# Side-chain substitutions in a minibinder against SAICAR synthase

The binder covered a patchwork of helices, strands and loops on phosphoribosylaminoimidazole-succinocarboxamide (SAICAR) synthase from Lactobacillaceae. This surface was rich in charged side chains, with a few nonpolar ones among them.

Target sequence: MTTLVTSGKTKELYTTDDSSVLRVHYTDHTTAGDGLRNELIENKGAVNNEISSMIFTYLNENGVDTHFIERVNETDQLNKKVEMIPLEVVIRNFAAGHFQKRFGTDYLQTLKEPVVEFFYKDNDLHDPIVTKSDAIGLDLIEADKLTQLEANGLKVNQILKGLFDKMNVTLVDFKLEFGINENGEIILADEISPDSCRLLDKDTNESLDKDVFRKEAGDMMPGYLEILHRLRAAI

Starting binder, a helical protein of 84 residues: SEEERQRRARKGLQLYVDDIKEGNLSSDEIGEMLEFITVLSEEDLRDFLAEARRAEAATEHELERKAMRIMRELIEKELARRRQ

Predicted structure:
């Protein structure tokens, strides 16, 4: 018996007969500006489901524990149920987006080391950026778990940079969400797709991600399909 | 310094305003604007509030109107919070 657990802007989560497993349905909704724009983009859900499934499989094979179990059809996958850590982890290899505005950098300015940012997921506070000390002081996460979270984020970055390099794609920045399983282990959750990553073609520097939608720069699906095509060839 | 943080926040929010007027949405999350809004002086907040109100009322572009409405609401909420 399956029941809707949560309906987000772009994904729907359902229970399964196994209480430790969730079924996730990827919708065609694409959003920007906290829903200021919310459009149905035909086939987007299916493409992102496949991309995220392939990337999670690759990460599992390369030593990153993820919630991914299997892709069950074009739009659905099964994930392990984990207790979500209320932090978004953003990894930046180049300056873009909010980071660019915060510091007044040039677009794609190089960074000496990857930057790790944490955002507290709280609707009333509108997901404020937090320091590691803030997160520990507010009891959002234990200090040893925060150290593991940061290390896991940087490990994912190293693996994904290598994968996208093989695809002739620059990984500019991306967002991660993590949970904790019953054994206290950090598990990568949510999704990894062109919705959650900034991805550029290395030859042209064209965006292959949701920035096309955010900036009203045309149809975003050719870039998403190009990522899927290159991913199929590289894995 | 406090004054330097306020200057950076003013520039950051102005860049959001510029993007909105050009039809570009630069963020998926409201919270990214809030970092700047929560740091700004009351004087700067009222300046941005006045701009948001003018643009919301005058623009013929629905995207700009909706974005300026969001910014206005966030600033109004922050000013109300400070009065408590």
């Amino acid at each position: 018996m399956t029941t809707l657990v949560t309906s987000g802007k772009t994904k729907e989560l359902y229970t399964t007969d196994d209480s430790s497993v969730l079924r996730v349905h990827y919708t065609d909704h694409t959003t920007a500006g906290d829903g200021l724009r919310n459009e149905l983009i035909e086939n987007k859900g299916a493409v992102n489901n496949e991309i995220s499934s392939m990337i999670f499989t690759y990460l599992n094979e390369n030593g990153v524990d993820t919630h991914f179990i299997e892709r069950v059809n074009e739009t659905d996958q099964l994930n392990k149920k984990v207790e979500m850590i209320p932090l978004e982890v953003v990894i930046r290899n180049f300056a873009a987006g909010h980071f660019q505005k915060r510091f007044g950098t040039d677009y794609l300015q190089t960074l000496k080391e990857p930057v790790v940012e944490f955002f507290y997921k709280d609707n009333d506070l509108h997901d404020p950026i937090v320091t590691k000390s803030d997160a520990i002081g507010l009891d959002l996460i234990e200090a040893d778990k925060l150290t593991q979270l940061e290390a896991n984020g940087l490990k994912v970055n190293q693996i994904l940079k290598g994968l996208f390099d093989k695809m002739n794609v620059t990984l500019v920045d991306f967002k991660l969400e993590f949970g904790i399983n019953e054994n206290g282990e950090i598990i990568l959750a949510d999704e990894i797709s062109p919705d959650s990553c900034r991805l550029l073609d290395k030859d042209t520097n064209e965006s292959l991600d949701k920035d096309v939608f955010r900036k009203e720069a045309g149809d975003m699906m050719p870039g998403y399909l190009e990522i899927l095509h290159r991913l199929r060839a590289a894995i | 310094s406090e004054e330097e943080r306020q200057r950076r926040a003013r520039k950051g929010l102005q860049l959001y305003v510029d993007d909105i007027k050009e039809g570009n949405l630069s963020s998926d999350e409201i919270g990214e604007m809030l970092e700047f809004i929560t740091v700004l002086s009351e004087e700067d907040l009222r300046d941005f509030l006045a701009e948001a109100r003018r643009a919301e009322a005058a623009t013929e572009h629905e995207l700009e109107r909706k974005a300026m409405r969001i910014m206005r609401e966030l600033i109004e909420k922050e000013l109300a919070r400070r009065r408590q």

On the target, H98, K101 and R102 formed one helical patch, and D211, R214 and K215 another. Strands supplied L36, R37, E88 and R198, while loops carried G33, D34, H126 and E216.

All structures and binding effects described here were predicted by computation, and none was measured in an experiment. Each step made one or more substitutions in the incumbent, the best design up to that point.

## Step 1: L34H/I70N

Binder L34, in helix 2, lay against target H126, and binder I70, in helix 4, against target L36. With histidine and asparagine in their places, the design underperformed the start by a wide margin in silico and was dropped. No reliable binding pose emerged. Making two nonpolar contacts polar probably cost packing, though the effects could not be separated.

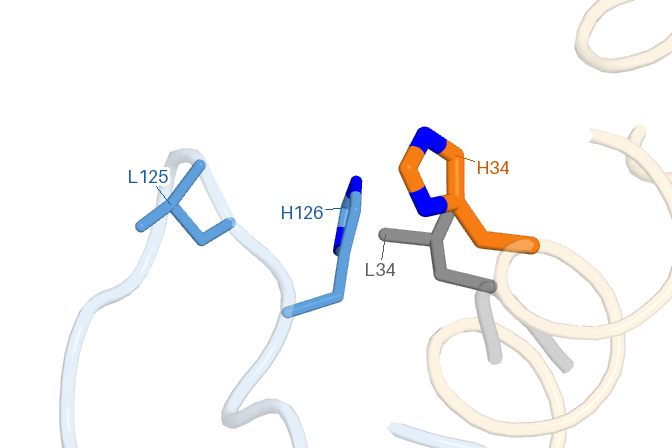
Binder L34H beside target L125 and H126, with the old side chain gray, the new one orange and target residues blue. Only one of the repeated predictions is pictured each time, with dashes for its possible hydrogen bonds; the text follows the consensus of the predictions, so the two can differ.

## Step 2: L25F/S26D/D28L

All three sites lay in the loop between the binder's first two helices. L25 touched target A32, L36 and R37, S26 hydrogen-bonded to target K101, and D28 formed salt bridges with target K210 and R214. In silico, the variant greatly underperformed the incumbent, and it could not be placed with confidence. The changes may also have disturbed the backbone hydrogen bonds from binder L25 and D28 to target R214 and D34, respectively.

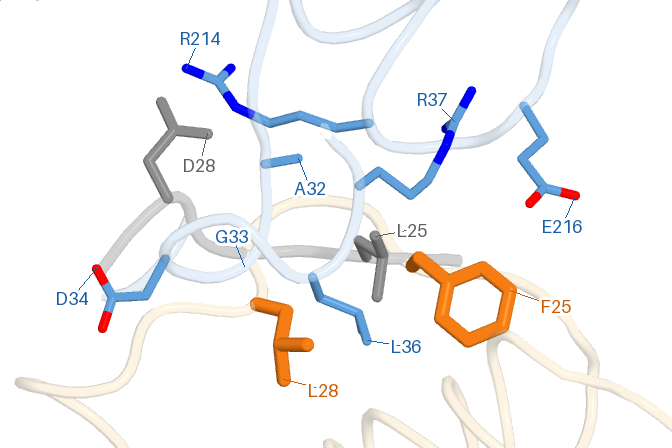
Binder D28L and L25F, overlaid on the earlier pose, near target A32, D34, L36, R37 and R214.

## Step 3: D28F/E32T

Binder D28, with its salt bridges and backbone hydrogen bond, became phenylalanine, while E32, which rested on target H98 from helix 2, became threonine. The pair outperformed the start in silico and became the incumbent.

F28 packed against target G33 and L36, and T32 stayed on target H98. The binder loop also resettled: S26 left target K101 for R214 and K215, and S27 traded a backbone hydrogen bond with target G33 for contact with G97. New packing may have outweighed the lost polar bonds, but neither substitution was tested alone.

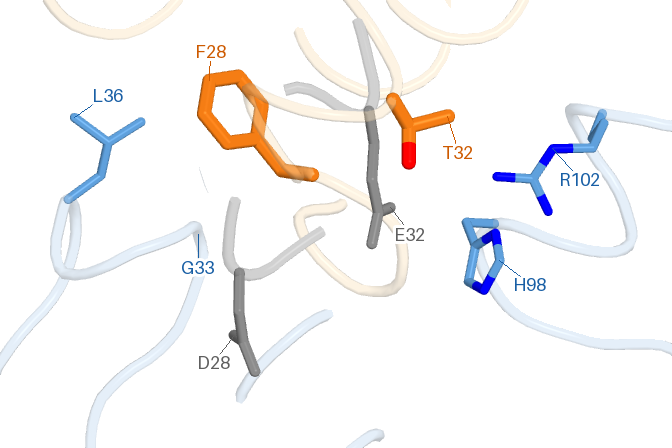
Binder D28F and E32T, with the old binder overlaid on the new pose, near target G33, L36, H98 and R102.

## Step 4: N24Y/E35K

In the binder, loop residue N24 touched target K215, and E35 in helix 2 formed a salt bridge with target R102. Substituting tyrosine and lysine gave a design that underperformed severely in silico. It had no dependable pose. Repulsion between the new lysine and the target arginine was a plausible cause, although the bulky tyrosine could have contributed.

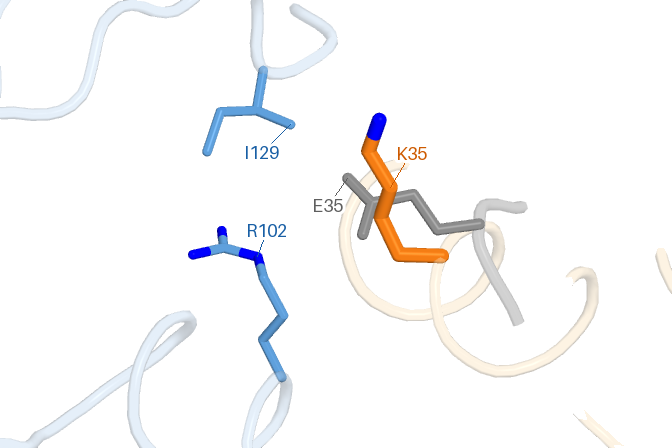
Binder E35K beside target R102 and I129.

## Step 5: F28L/F36Y

Binder F28 covered target G33 and L36, while F36 in helix 2 leaned on target K101 and R102. Changing both phenylalanines left the incumbent in place, as the variant greatly underperformed it in silico. No convincing complex was predicted. There may have been no room for the tyrosine hydroxyl, or leucine may have unsettled the loop.

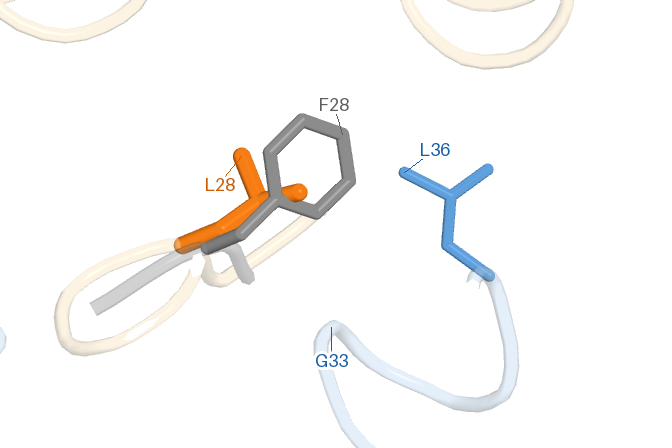
Binder F28L beside target G33 and L36.

## Step 6: F28A/E29D

This step removed the binder's F28 ring from target G33 and L36 and shortened its loop neighbor E29, which only grazed target D34 and H98. The variant roughly matched the incumbent in silico and was not adopted.

A28 made little contact, and D29 sat near the like charge of target D34. Elsewhere, binder G23 gained a backbone hydrogen bond to target R37, and binder I30 met target D34. These gains may have compensated, and the ring did not appear indispensable.

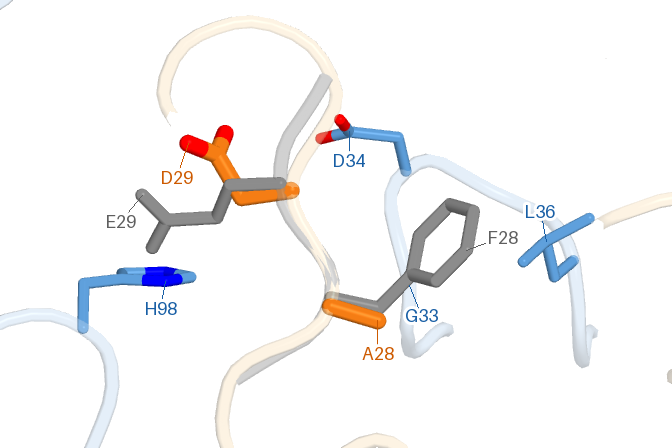
Binder F28A and E29D near target G33, D34, L36 and H98.

## Step 7: S26D/F28L

Binder S26 lay against target R214 and K215 and made a backbone hydrogen bond to target R198, while F28 rested on target G33 and L36. In silico the double substitution underperformed, and it was set aside. L28 kept the ring's partners. D26 formed a salt bridge with target R198 but also approached target D211, so repulsion may have offset the attraction.

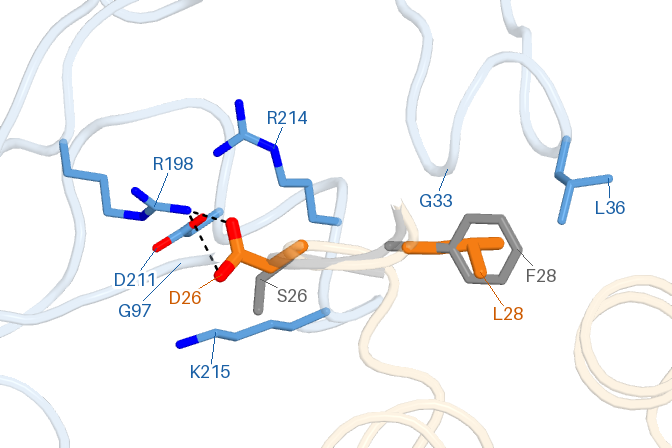
Binder S26D and F28L among target G33, L36, R198, D211, R214 and K215.

## Step 8: Y16R/K66E

Y16, in the binder's first helix, contacted target K101, and K66, in its fourth, contacted target L36. The variant with arginine and glutamate underperformed by a large margin in silico. Its placement on the target was unresolved. Arginine would have brought positive charge toward a lysine, and glutamate offered a shorter nonpolar stem for packing; either could have mattered.

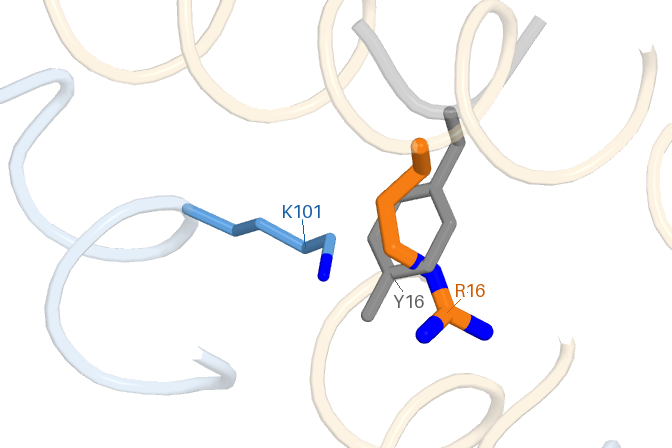
Binder Y16R beside target K101.

## Step 9: E35W

Tryptophan replaced binder E35, the salt-bridge partner of target R102. The incumbent outperformed this variant in silico and was retained. W35 found no lasting contact with the target, although binder T32 now touched R102. The large ring apparently supplied nothing to replace the charge pair.

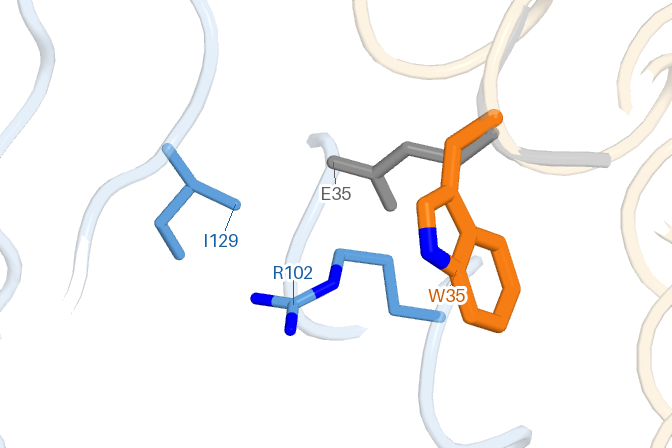
Binder E35W beside target R102 and I129.

## Step 10: L63K

Binder L63, in helix 4, nestled against target L36 and R37. Lysine here underperformed in silico, so leucine stayed. K63 gained a salt bridge with target E216, but it lost target L36 and put its charge next to target R37. Those costs probably exceeded the benefit.

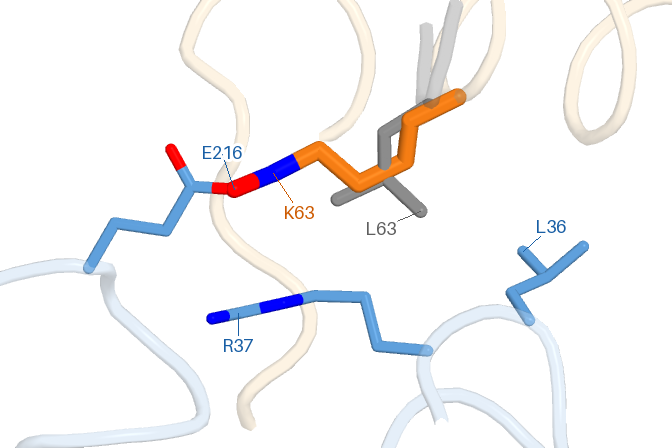
Binder L63K among target L36, R37 and E216.

## Step 11: T32H

Binder T32 sat against target H98 and was changed to histidine. This single substitution outperformed the incumbent in silico and was carried forward.

H32 still touched target H98, and binder Y16 now both packed against that histidine and hydrogen-bonded to it. A snugger enclosure of target H98 seemed the likely benefit, even though binder E29 moved near the like charge of target D34.

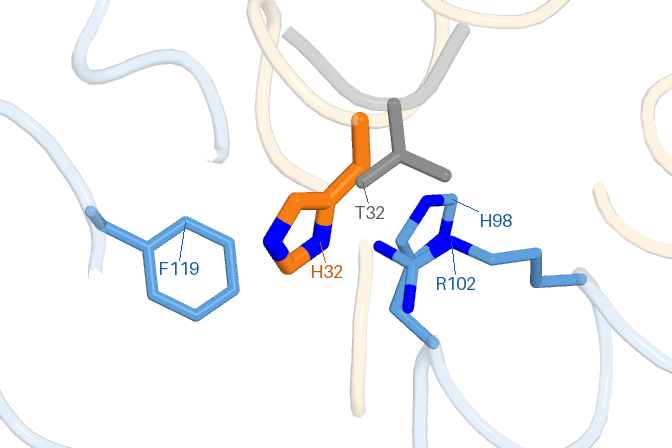
Binder T32H near target H98, R102 and F119.

## Step 12: S26A

Alanine removed the hydroxyl of binder S26, which adjoined target R214 and K215 and had a backbone hydrogen bond to target R198. The result underperformed in silico and was discarded. A26 preserved the packing but lost the hydrogen bond, suggesting that serine helped hold the loop in a suitable shape.

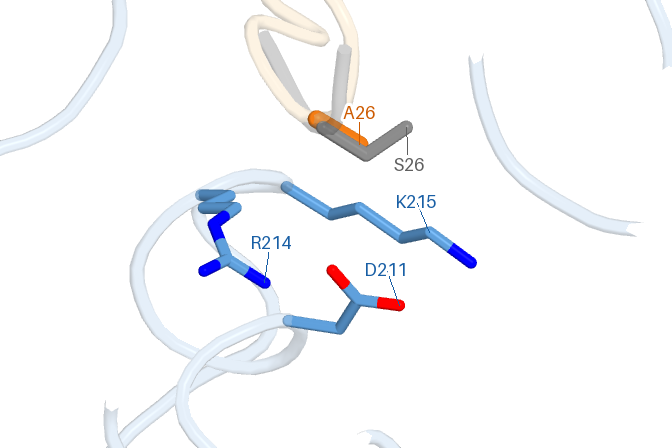
Binder S26A near target D211, R214 and K215.

## Step 13: E29K/L34I

Binder E29 pressed against the similarly charged target D34, and binder L34 against target H126. With the first charge reversed and the leucine changed to isoleucine, the design underperformed in silico, and neither change was kept.

K29 touched target H98 without forming a salt bridge, I34 remained on target H126, and binder E35 lost its packing against target H98. Beta-branched isoleucine may have shifted helix 2, but the contacts did not settle the cause.

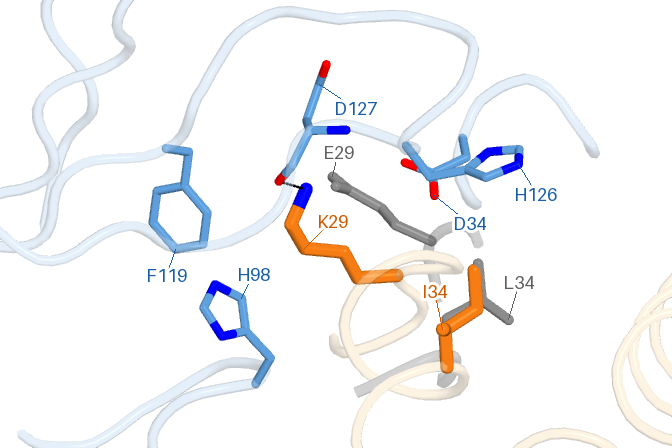
Binder E29K and L34I near target D34, H98, H126 and D127.

## Step 14: N24H/E35D/L63K

Binder N24 touched target K215, E35 bonded to target H98 and R102, and L63 lay on target L36 and R37. In silico, the triple substitution underperformed heavily. No trustworthy pose was found. L63K had already been unfavorable alone, and the shorter aspartate may have fallen short of the glutamate's partners.

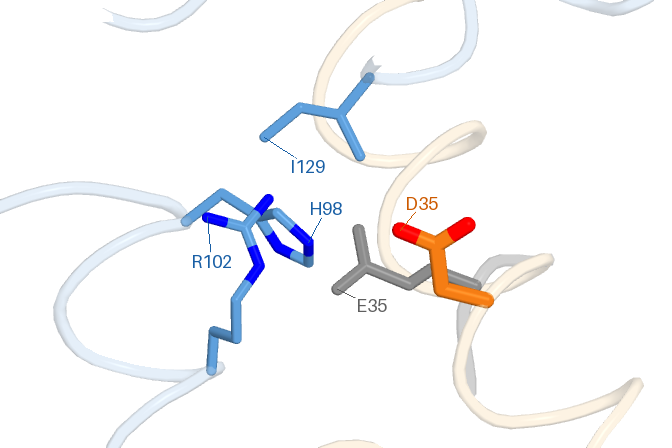
Binder E35D, overlaid on the earlier pose, near target H98, R102 and I129.

## Step 15: G23R/E29K/L63N

G23, in the binder loop, only brushed target R214, K215 and E216. Binder E29 still abutted target D34, and L63 rested on target L36 and R37. Together the three substitutions outperformed the incumbent in silico, and all were adopted.

R23 formed a salt bridge with target E216, and K29 formed one with target E88 while touching D34. N63 kept the leucine's two partners and added a hydrogen bond to target E216. Better complementarity to the target's acidic residues was the likely reason. Unlike lysine, neutral asparagine reached target E216 without repelling R37, although no one substitution could be credited.

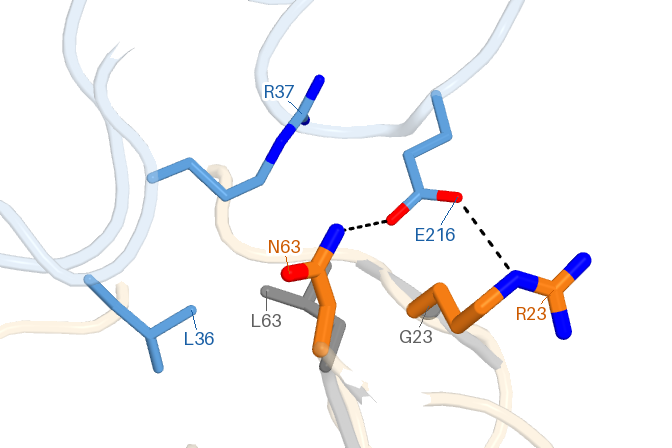
Binder L63N and G23R beside target L36, R37 and E216.

## Step 16: E35Y

Binder E35, hydrogen-bonded to target H98 and paired with target R102, became tyrosine. The variant underperformed the new incumbent in silico. Y35 packed against target H98, R102 and I129 but made neither polar bond, and binder Y16 lost its packing on target H98. Aromatic contact seemed a poor exchange for the carboxylate.

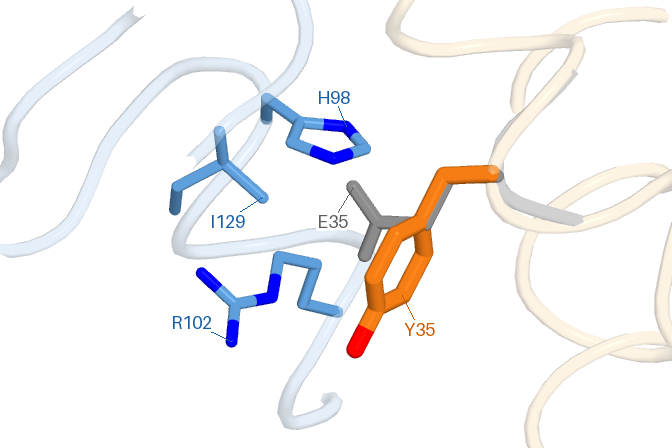
Binder E35Y near target H98, R102 and I129.

## Step 17: N24D/K29D

Aspartate replaced both binder N24, beside target K215, and binder K29, which touched target D34 and paired with E88. In silico this design underperformed, leaving the incumbent unchanged. D24 stayed on target K215 without a salt bridge, D29 merely skimmed target H126, and binder Y16 lost its hold on target H98. Giving up a positive charge in an acidic neighborhood probably contributed.

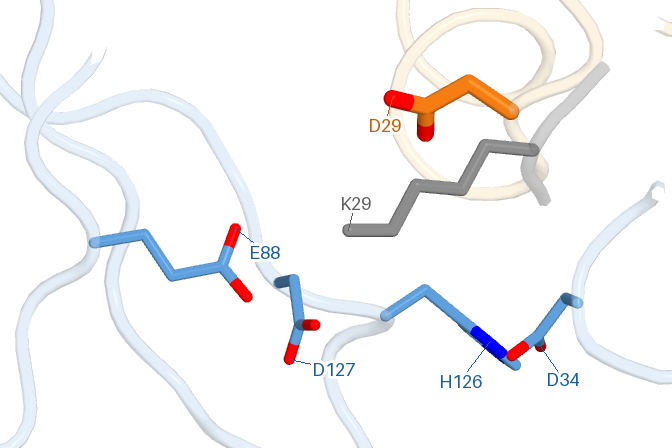
Binder K29D near target D34, E88, H126 and D127.

## Step 18: K66I

Binder K66, lying against target L36 from helix 4, became isoleucine. This variant underperformed drastically in silico and was rejected. It yielded no credible pose, so contacts could not explain the loss. Lysine's long, flexible chain may have fitted where a shorter, branched one could not.

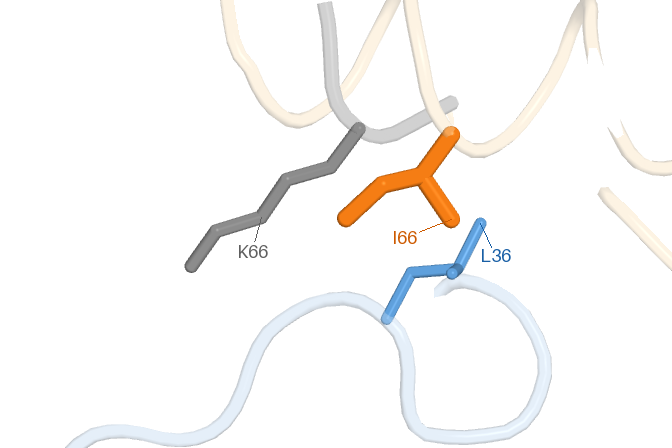
Binder K66I beside target L36.

## The design carrying G23R/D28F/E29K/E32H/L63N

The best design overall arose in step 15, building on steps 3 and 11. It far outperformed the start in silico, and its interface was predicted with confidence.

Final sequence: SEEERQRRARKGLQLYVDDIKERNLSSFKIGHMLEFITVLSEEDLRDFLAEARRAEAATEHENERKAMRIMRELIEKELARRRQ

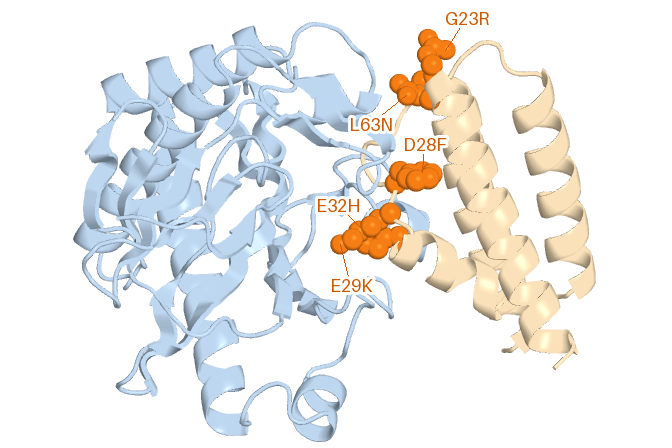
The whole final complex, with the target pale blue, the binder pale orange and side chains that differ from the start as orange spheres.

## What the predictions favored

Around target H98, K101 and R102, the predictions favored aromatic packing combined with acidic partners. Binder Y16, H32 and F36 supplied the rings, while D19, never varied, and E35 supplied salt bridges. Single substitutions supported histidine over threonine at position 32, and glutamate over tryptophan or tyrosine at 35.

In the binder loop, they favored serine at 26 and, as part of a combined change, positive side chains at 23 and 29 facing target E216 and E88. Phenylalanine suited position 28, although alanine was tolerated alongside E29D. The best design also kept asparagine at 24 and leucine at 34, neither of which was varied alone. In helix 4, the preference was for a neutral residue at 63 beside target R37, and for lysine at 66 against target L36.

The choices to avoid were replacing binder E35, S26 or K66, and adding a charge that met both an opposite and a like charge on the target, as aspartate did at 26 and lysine at 63.